# Substitutions in a nanobody against a Bacillota DNA ligase

The target comes from an ATP-dependent DNA ligase of Bacillota: MPGARSRDWLKVKRRSEMLAVVVGYTNPTGRPGGLLLGAYRDGRLRYIGRVGSGLSGADLAAIRHHLPSGPCPLAEIPRLRERFGGDPGPVVWVEPLLTVRVSFTEWTEEGRLRDPVVVGFSAEPPEAAVIP

The starting nanobody (VHH) is: QVQLQESGGGLVQPGGSLRLSCAASGRTVSTSPTSWFRQAPGKEREFVAVAFWRIGFTFYADSVQGRFTVSRDDAKNTVYLQMNSLKPEDTAVYYCAIGDLLTNPDYIKYWGQGTQVTVSA

This is the structural model for those sequences.
């Protein structure tokens, strides 16, 4: 098998989807940028990762322009360091008002989304975004 | 069931204005985000505007920013798209829409029937 990996990894990759709350964004100039995402567990808003894929420059610009910034809305200030790419740069925290639907491959041991991609903006309220 | 009915389209000269209406039934516009899309001949349906009424924000495509404005009338359960400074490239059938993913047409649950806007000299 060319490029063979363990049996466990050769299964057909499947993606999960969930609702997430936009809690902030990186690179306030908008390029390249990403969204910081949260979801609720036990009534507390927890950080679940950063997503840069699935968003247009116009989407990011509109979020930056329209969502009110403020203090970090998360229950605990997260460690934002990425496995690759290092420091994500300056962070702007926003009021947790907007939800997105995000697809991803799995949860990491640290409780983050692996390979997240935004599917679109959601009509659901923030409290509907819960960690399974 | 949700039904959406657009009106207010027509023929207008460049630089003119039109106001489109989207009357909704089966859903309250004040609690549901509403999107506008348009489709020009030979092109894909594209996002124009969305209103997140619950949080008081609106979001526009770059091509219409500053010229188009969304508003609502809760008593009539109606959303409006005010289109100013119209250009020939705004010529399209305009649709209002409600769905789970409001900027992605593949995830729209309810489309209106559309109203034609034609901008020509």
């Amino acid at each position: 098998m060319p490029g063979a990996r363990s049996r466990d990894w050769l299964k057909v990759k499947r993606r999960s989807e969930m609702l997430a709350v936009v809690v902030g964004y990186t690179n306030p100039t908008g390029r390249p940028g990403g969204l910081l995402l949260g979801a609720y567990r036990d009534g507390r808003l927890r950080y679940i990762g950063r997503v840069g894929s699935g968003l247009s420059g116009a989407d990011l610009a509109a979020i930056r322009h329209h969502l009110p910034s403020g203090p970090c809305p998360l229950a605990e200030i997260p460690r934002l360091r990425e496995r690759f790419g290092g420091d994500p740069g300056p962070v702007v925290w926003v009021e947790p008002l907007l939800t997105v639907r995000v697809s991803f491959t799995e949860w990491t041991e640290e409780g983050r989304l692996r390979d997240p991609v935004v599917v679109g903006f959601s009509a659901e309220p923030p409290e509907a975004a819960v960690i399974p | 069931q949700v039904q959406l009915q657009e009106s207010g389209g027509g023929l207008v000269q460049p630089g003119g204005s039109l106001r489109l209406s989207c009357a909704a039934s089966g859903r309250t516009v004040s609690t549901s985000p509403t999107s506008w899309f348009r489709q020009a001949p030979g092109k894909e349906r594209e996002f124009v505007a969305v209103a997140f009424w619950r949080i008081g924000f609106t979001f526009y495509a770059d091509s219409v920013q500053g010229r188009f404005t969304v508003s609502r009338d809760d008593a009539k359960n109606t959303v409006y798209l005010q289109m100013n400074s119209l250009k020939p490239e705004d010529t399209a059938v305009y649709y209002c829409a409600i769905g789970d993913l409001l900027t992605n047409p593949d995830y729209i649950k309810y489309w209106g029937q559309g109203t034609q806007v034609t901008v020509s000299a």

The site centers on the target's Val119–Phe121 strand and the following loop, flanked by Leu97, Leu98, Arg101 and the helix carrying His66. The binder's CDR3 lies along the strand, while CDR2 covers the helix and nearby leucines. Numbering is sequential along each chain, and all substitutions are in the binder. Both the structures and the outcomes are computed predictions, not measurements.

## Asn104Phe

Asn104 in CDR3 only grazes target Val119. Phenylalanine is predicted to destabilize the complex, so the starting design remains the parent sequence. The mutant cannot be placed reliably on the target, leaving no contacts to explain the result.

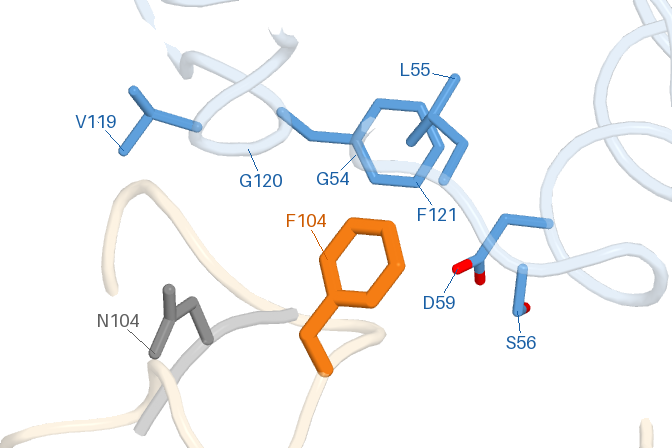
Asn104Phe, with the old side chain gray, the new one orange and target residues blue, including Asp59 and Val119–Phe121. In every panel, a dashed line is a polar contact in that particular model; the discussion ignores those that don't recur across predictions.

## Ile108Val

Ile108 in CDR3 has no consistent contact with the target. Valine leaves predicted affinity about the same and is not kept. It also stays clear of the target, and although binder Asp100 and Leu102 lose backbone hydrogen bonds, the outcome does not reflect this.

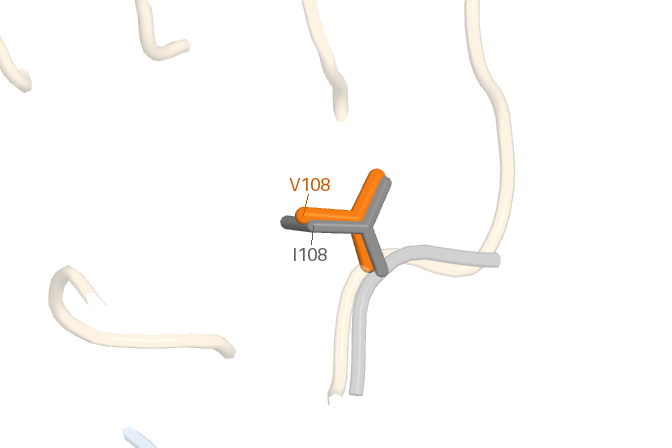
Ile108Val, with the old binder laid onto the new pose and no target residue close enough to draw.

## Leu101Met

Leu101 in CDR3 rests against target Arg101, Val119, Gly120 and Ser122. By the score, the mutant is level with the parent sequence, which stays. Methionine merely brushes target Phe121, and the contacts do not explain why the lost packing costs so little.

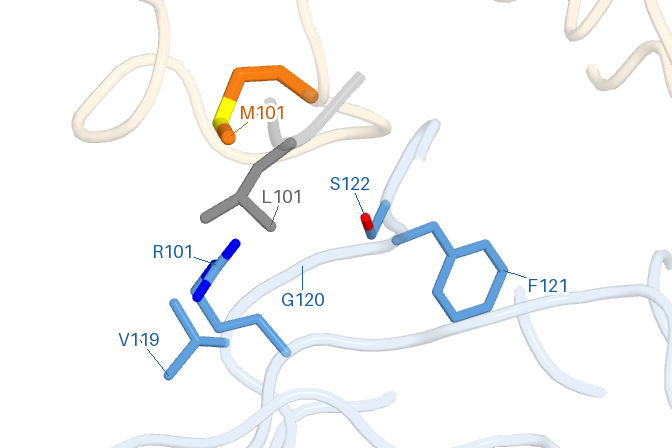
Leu101Met beside target Arg101 and Val119–Ser122.

## Leu102Lys

Leu102 in CDR3 forms a backbone-to-backbone hydrogen bond with target Phe121 and touches Ala123. Lysine is expected to reduce affinity and is dropped. No dependable binding arrangement emerges, though a charged side chain plausibly suits this largely nonpolar patch poorly.

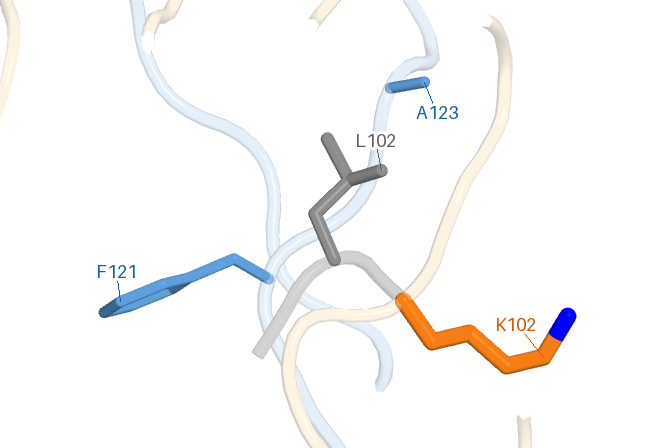
Leu102Lys laid onto the earlier pose, near target Phe121 and Ala123.

## Pro33Ala

Pro33 in CDR1 sits against target Ala123. The mutant is superior by the score and becomes the parent sequence. Alanine hardly reaches Ala123, but binder Phe52 now does, and binder Ile55 meets target Leu98, while CDR3 gives up some packing. Removing the rigid proline ring may let CDR2 settle closer.

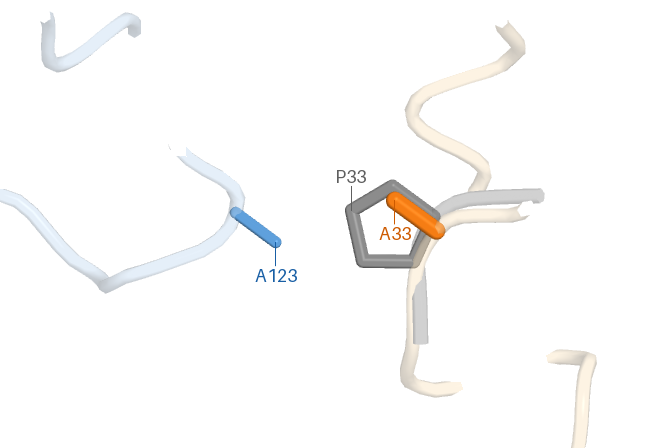
Pro33Ala next to target Ala123.

## Thr103Phe

Thr103 in CDR3 lies against target Phe121 and hydrogen-bonds to its backbone. The substitution is predicted to destabilize the complex, so threonine stays. Phenylalanine still touches Phe121 but has no hydroxyl for the hydrogen bond, a likely cause of the decline. Binder Phe57 also loses contact with target Leu98.

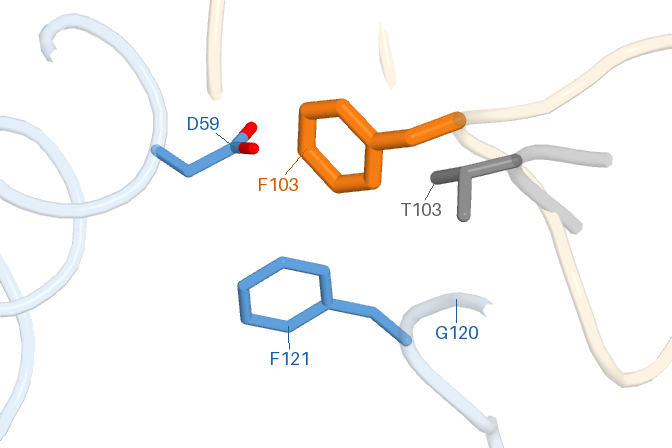
Thr103Phe with target Asp59, Gly120 and Phe121.

## Phe57Val

Phe57 in CDR2 spreads across target Ala62, Ile63, His66, Leu67 and Leu98. Valine is expected to enhance affinity and joins Pro33Ala in the parent sequence. It retains only the His66 and Leu67 contacts, while binder Phe59 gains target Ile63. In this background, a smaller nonpolar residue may give the neighboring ring room to fit.

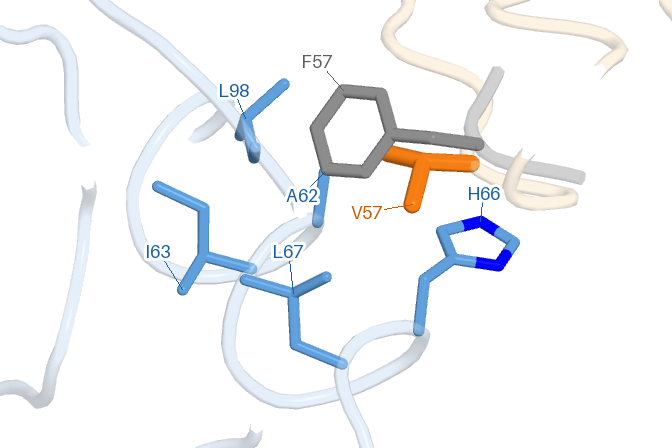
Phe57Val among target Ala62, Ile63, His66, Leu67 and Leu98.

## Val57Thr

Binder Val57 contacts target His66 and Leu67. Threonine proves inferior by the score and is set aside. It keeps His66 but loses Leu67, and binder Phe59 parts from target Ile63. Because threonine is shaped much like valine, the likely cost is a hydroxyl replacing a methyl group beside hydrophobic surface.

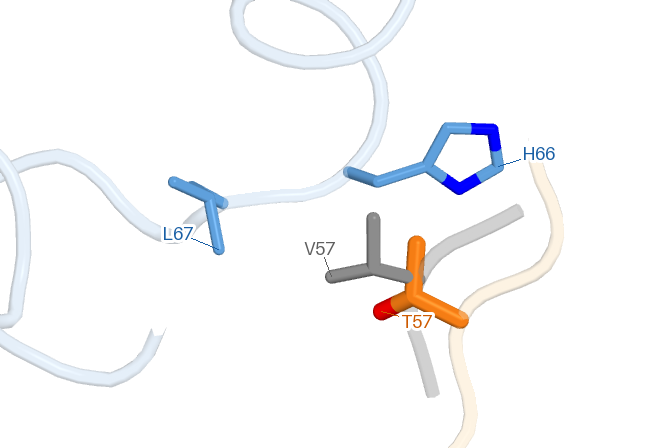
Val57Thr beside target His66 and Leu67.

## Phe52Ile

Phe52 in CDR2 covers target Leu98, Phe121, Ser122 and Ala123. Isoleucine is predicted to stabilize the complex and is carried forward. Its own contacts are faint, and binder Phe59 loses target Ile63, but binder Leu102 gains packing against target Ser122 and Ala123. Removing the ring may free space for CDR3.

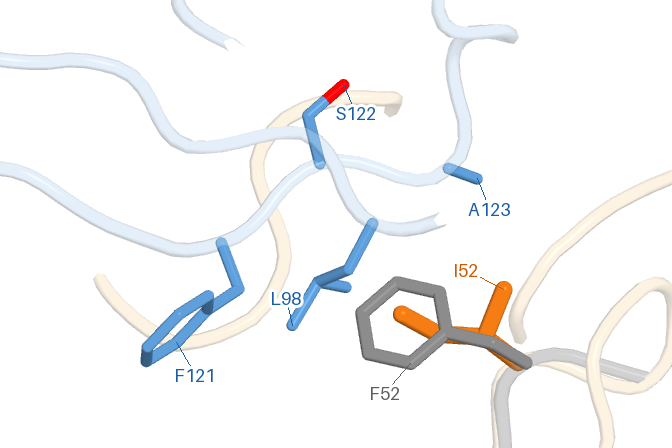
Phe52Ile with target Leu98 and Phe121–Ala123.

## Leu101Val

Binder Leu101 now lies against target Arg101, Val119 and Gly120. This mutant is expected to enhance affinity and becomes the parent sequence. Valine keeps the same partners, while binder Thr103 gains packing with target Phe121, and binder Tyr107 with target Glu17. A short, β-branched residue favors an extended backbone and may seat CDR3 better along the strand.

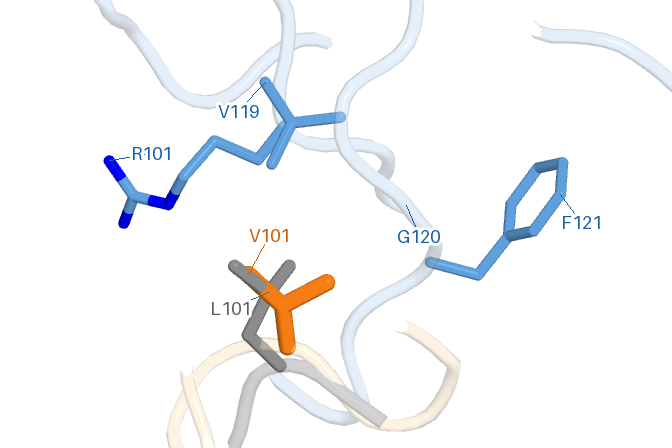
Leu101Val against target Arg101 and Val119–Phe121.

## Val101Tyr

Binder Val101 nestles against target Arg101, Val119 and Gly120. The tyrosine mutant is far inferior by the score, and valine stays. Tyrosine touches and hydrogen-bonds to Arg101 but gives up Val119 and Gly120. Binder Ile52 and Leu102 also lose packing, and binder Asp100 approaches the like-charged target Glu124. The ring is probably too bulky for the loop to sit closely.

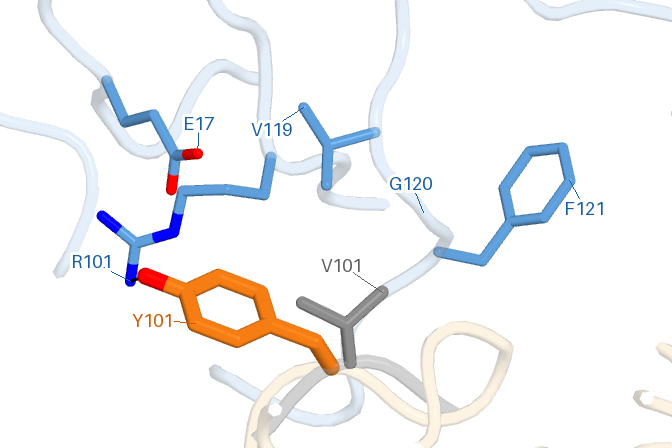
Val101Tyr with target Glu17, Arg101 and Val119–Phe121.

## Val57Phe

Binder Val57 at this stage touches only target His66. Restoring phenylalanine leaves predicted affinity essentially unchanged, so valine is retained. The ring reaches target Ala62, Ile63, His66, Leu98 and Phe121, but binder Asp62 and Thr103 lose hydrogen bonds to the target backbone. These effects may cancel, and valine's earlier advantage appears to depend on the surrounding sequence.

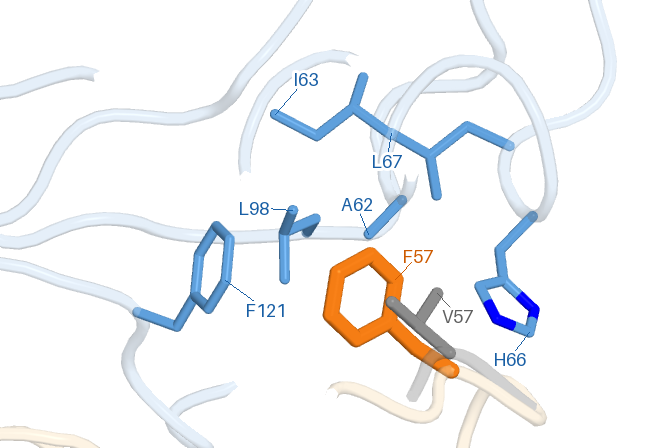
Val57Phe among target Ala62, Ile63, His66, Leu67, Leu98 and Phe121.

## Leu102Gly

Binder Leu102 pairs its backbone with target Phe121 and packs along Phe121–Ala123. Glycine is predicted to destabilize the complex greatly and is discarded. The pose shifts, with glycine just skimming target Gly120 and Phe121 and binder Val101 taking over the backbone pairing. CDR2 loses hydrogen bonds to target His66. Leucine's nonpolar side chain probably holds the loop in register, which flexible glycine cannot do.

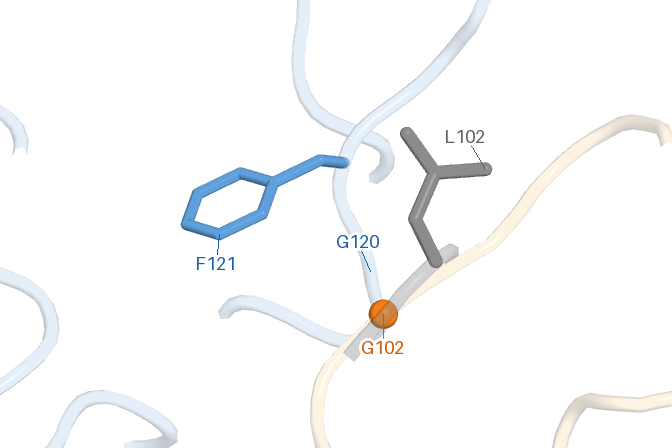
Leu102Gly near target Gly120 and Phe121, with the old binder laid onto the new pose.

## Thr58Phe

Thr58 in CDR2 hydrogen-bonds to target His66 through both backbone and side chain. The mutant is comparable by the score and is not adopted. Phenylalanine preserves the backbone bond and leans on His66, which may compensate for the missing hydroxyl.

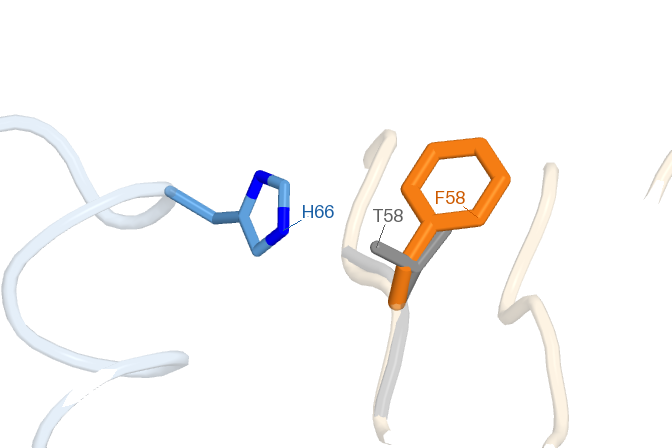
Thr58Phe beside target His66.

## Thr103Ser

Binder Thr103 packs against target Phe121 and hydrogen-bonds to its backbone. Reduced affinity is expected with serine, so the parent sequence stands. Serine makes only glancing contact with target Val119–Phe121, and binder Ile52 and Asp62 lose contacts too. A hydroxyl alone seems insufficient: threonine's methyl group probably supplies packing and orients the bond.

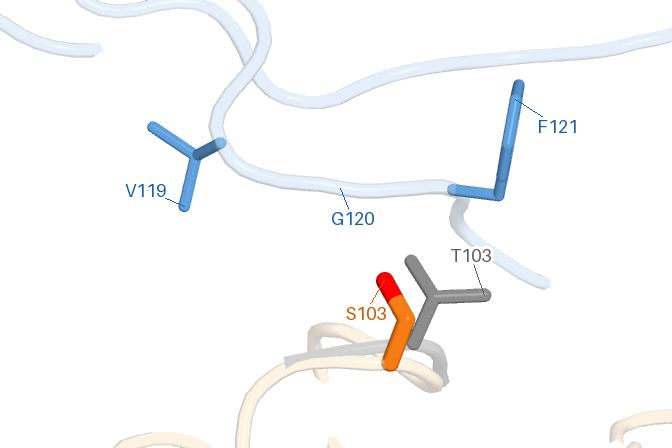
Thr103Ser along target Val119–Phe121.

## Pro33Ala/Phe52Ile/Phe57Val/Leu101Val

The best design combines these substitutions and is far superior to the start by the score, with a confidently predicted interface.

Its sequence is: QVQLQESGGGLVQPGGSLRLSCAASGRTVSTSATSWFRQAPGKEREFVAVAIWRIGVTFYADSVQGRFTVSRDDAKNTVYLQMNSLKPEDTAVYYCAIGDVLTNPDYIKYWGQGTQVTVSA

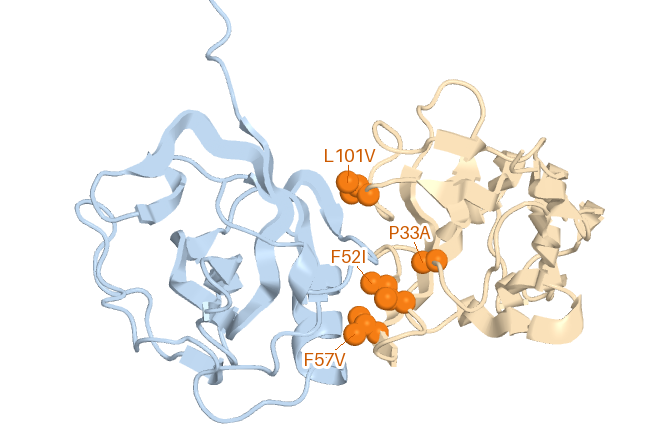
The whole complex, with the target pale blue, the binder pale orange and the Pro33Ala/Phe52Ile/Phe57Val/Leu101Val side chains as orange spheres.

## What the target wants from a binder

The predictions favor a CDR3 that lies closely along target Val119–Ala123. In the binder, this means a compact valine at 101, a hydrophobic leucine at 102, and threonine at 103 for both packing and hydrogen bonding. Binder Asn104 bonds to the backbone of target Val119, and binder Tyr107 to target Glu17.

In CDR2, the predictions favor nonpolar side chains and backbone hydrogen bonds from binder Gly56 and Thr58 to target His66. Position 57 accepts valine or, in the later background, phenylalanine, and 58 also tolerates phenylalanine. Binder Ile55 and Phe59 cover the hydrophobic patch around target Leu98, though neither is tested by substitution. Smaller residues at binder positions 33 and 52 are preferred, apparently because they help their neighbors fit.

The predictions argue against aromatic bulk at binder positions 101, 103 and 104, lysine or glycine at 102, serine at 103 and a polar threonine at 57. They tend to reward the fit of the whole loop over additional contacts from one large side chain.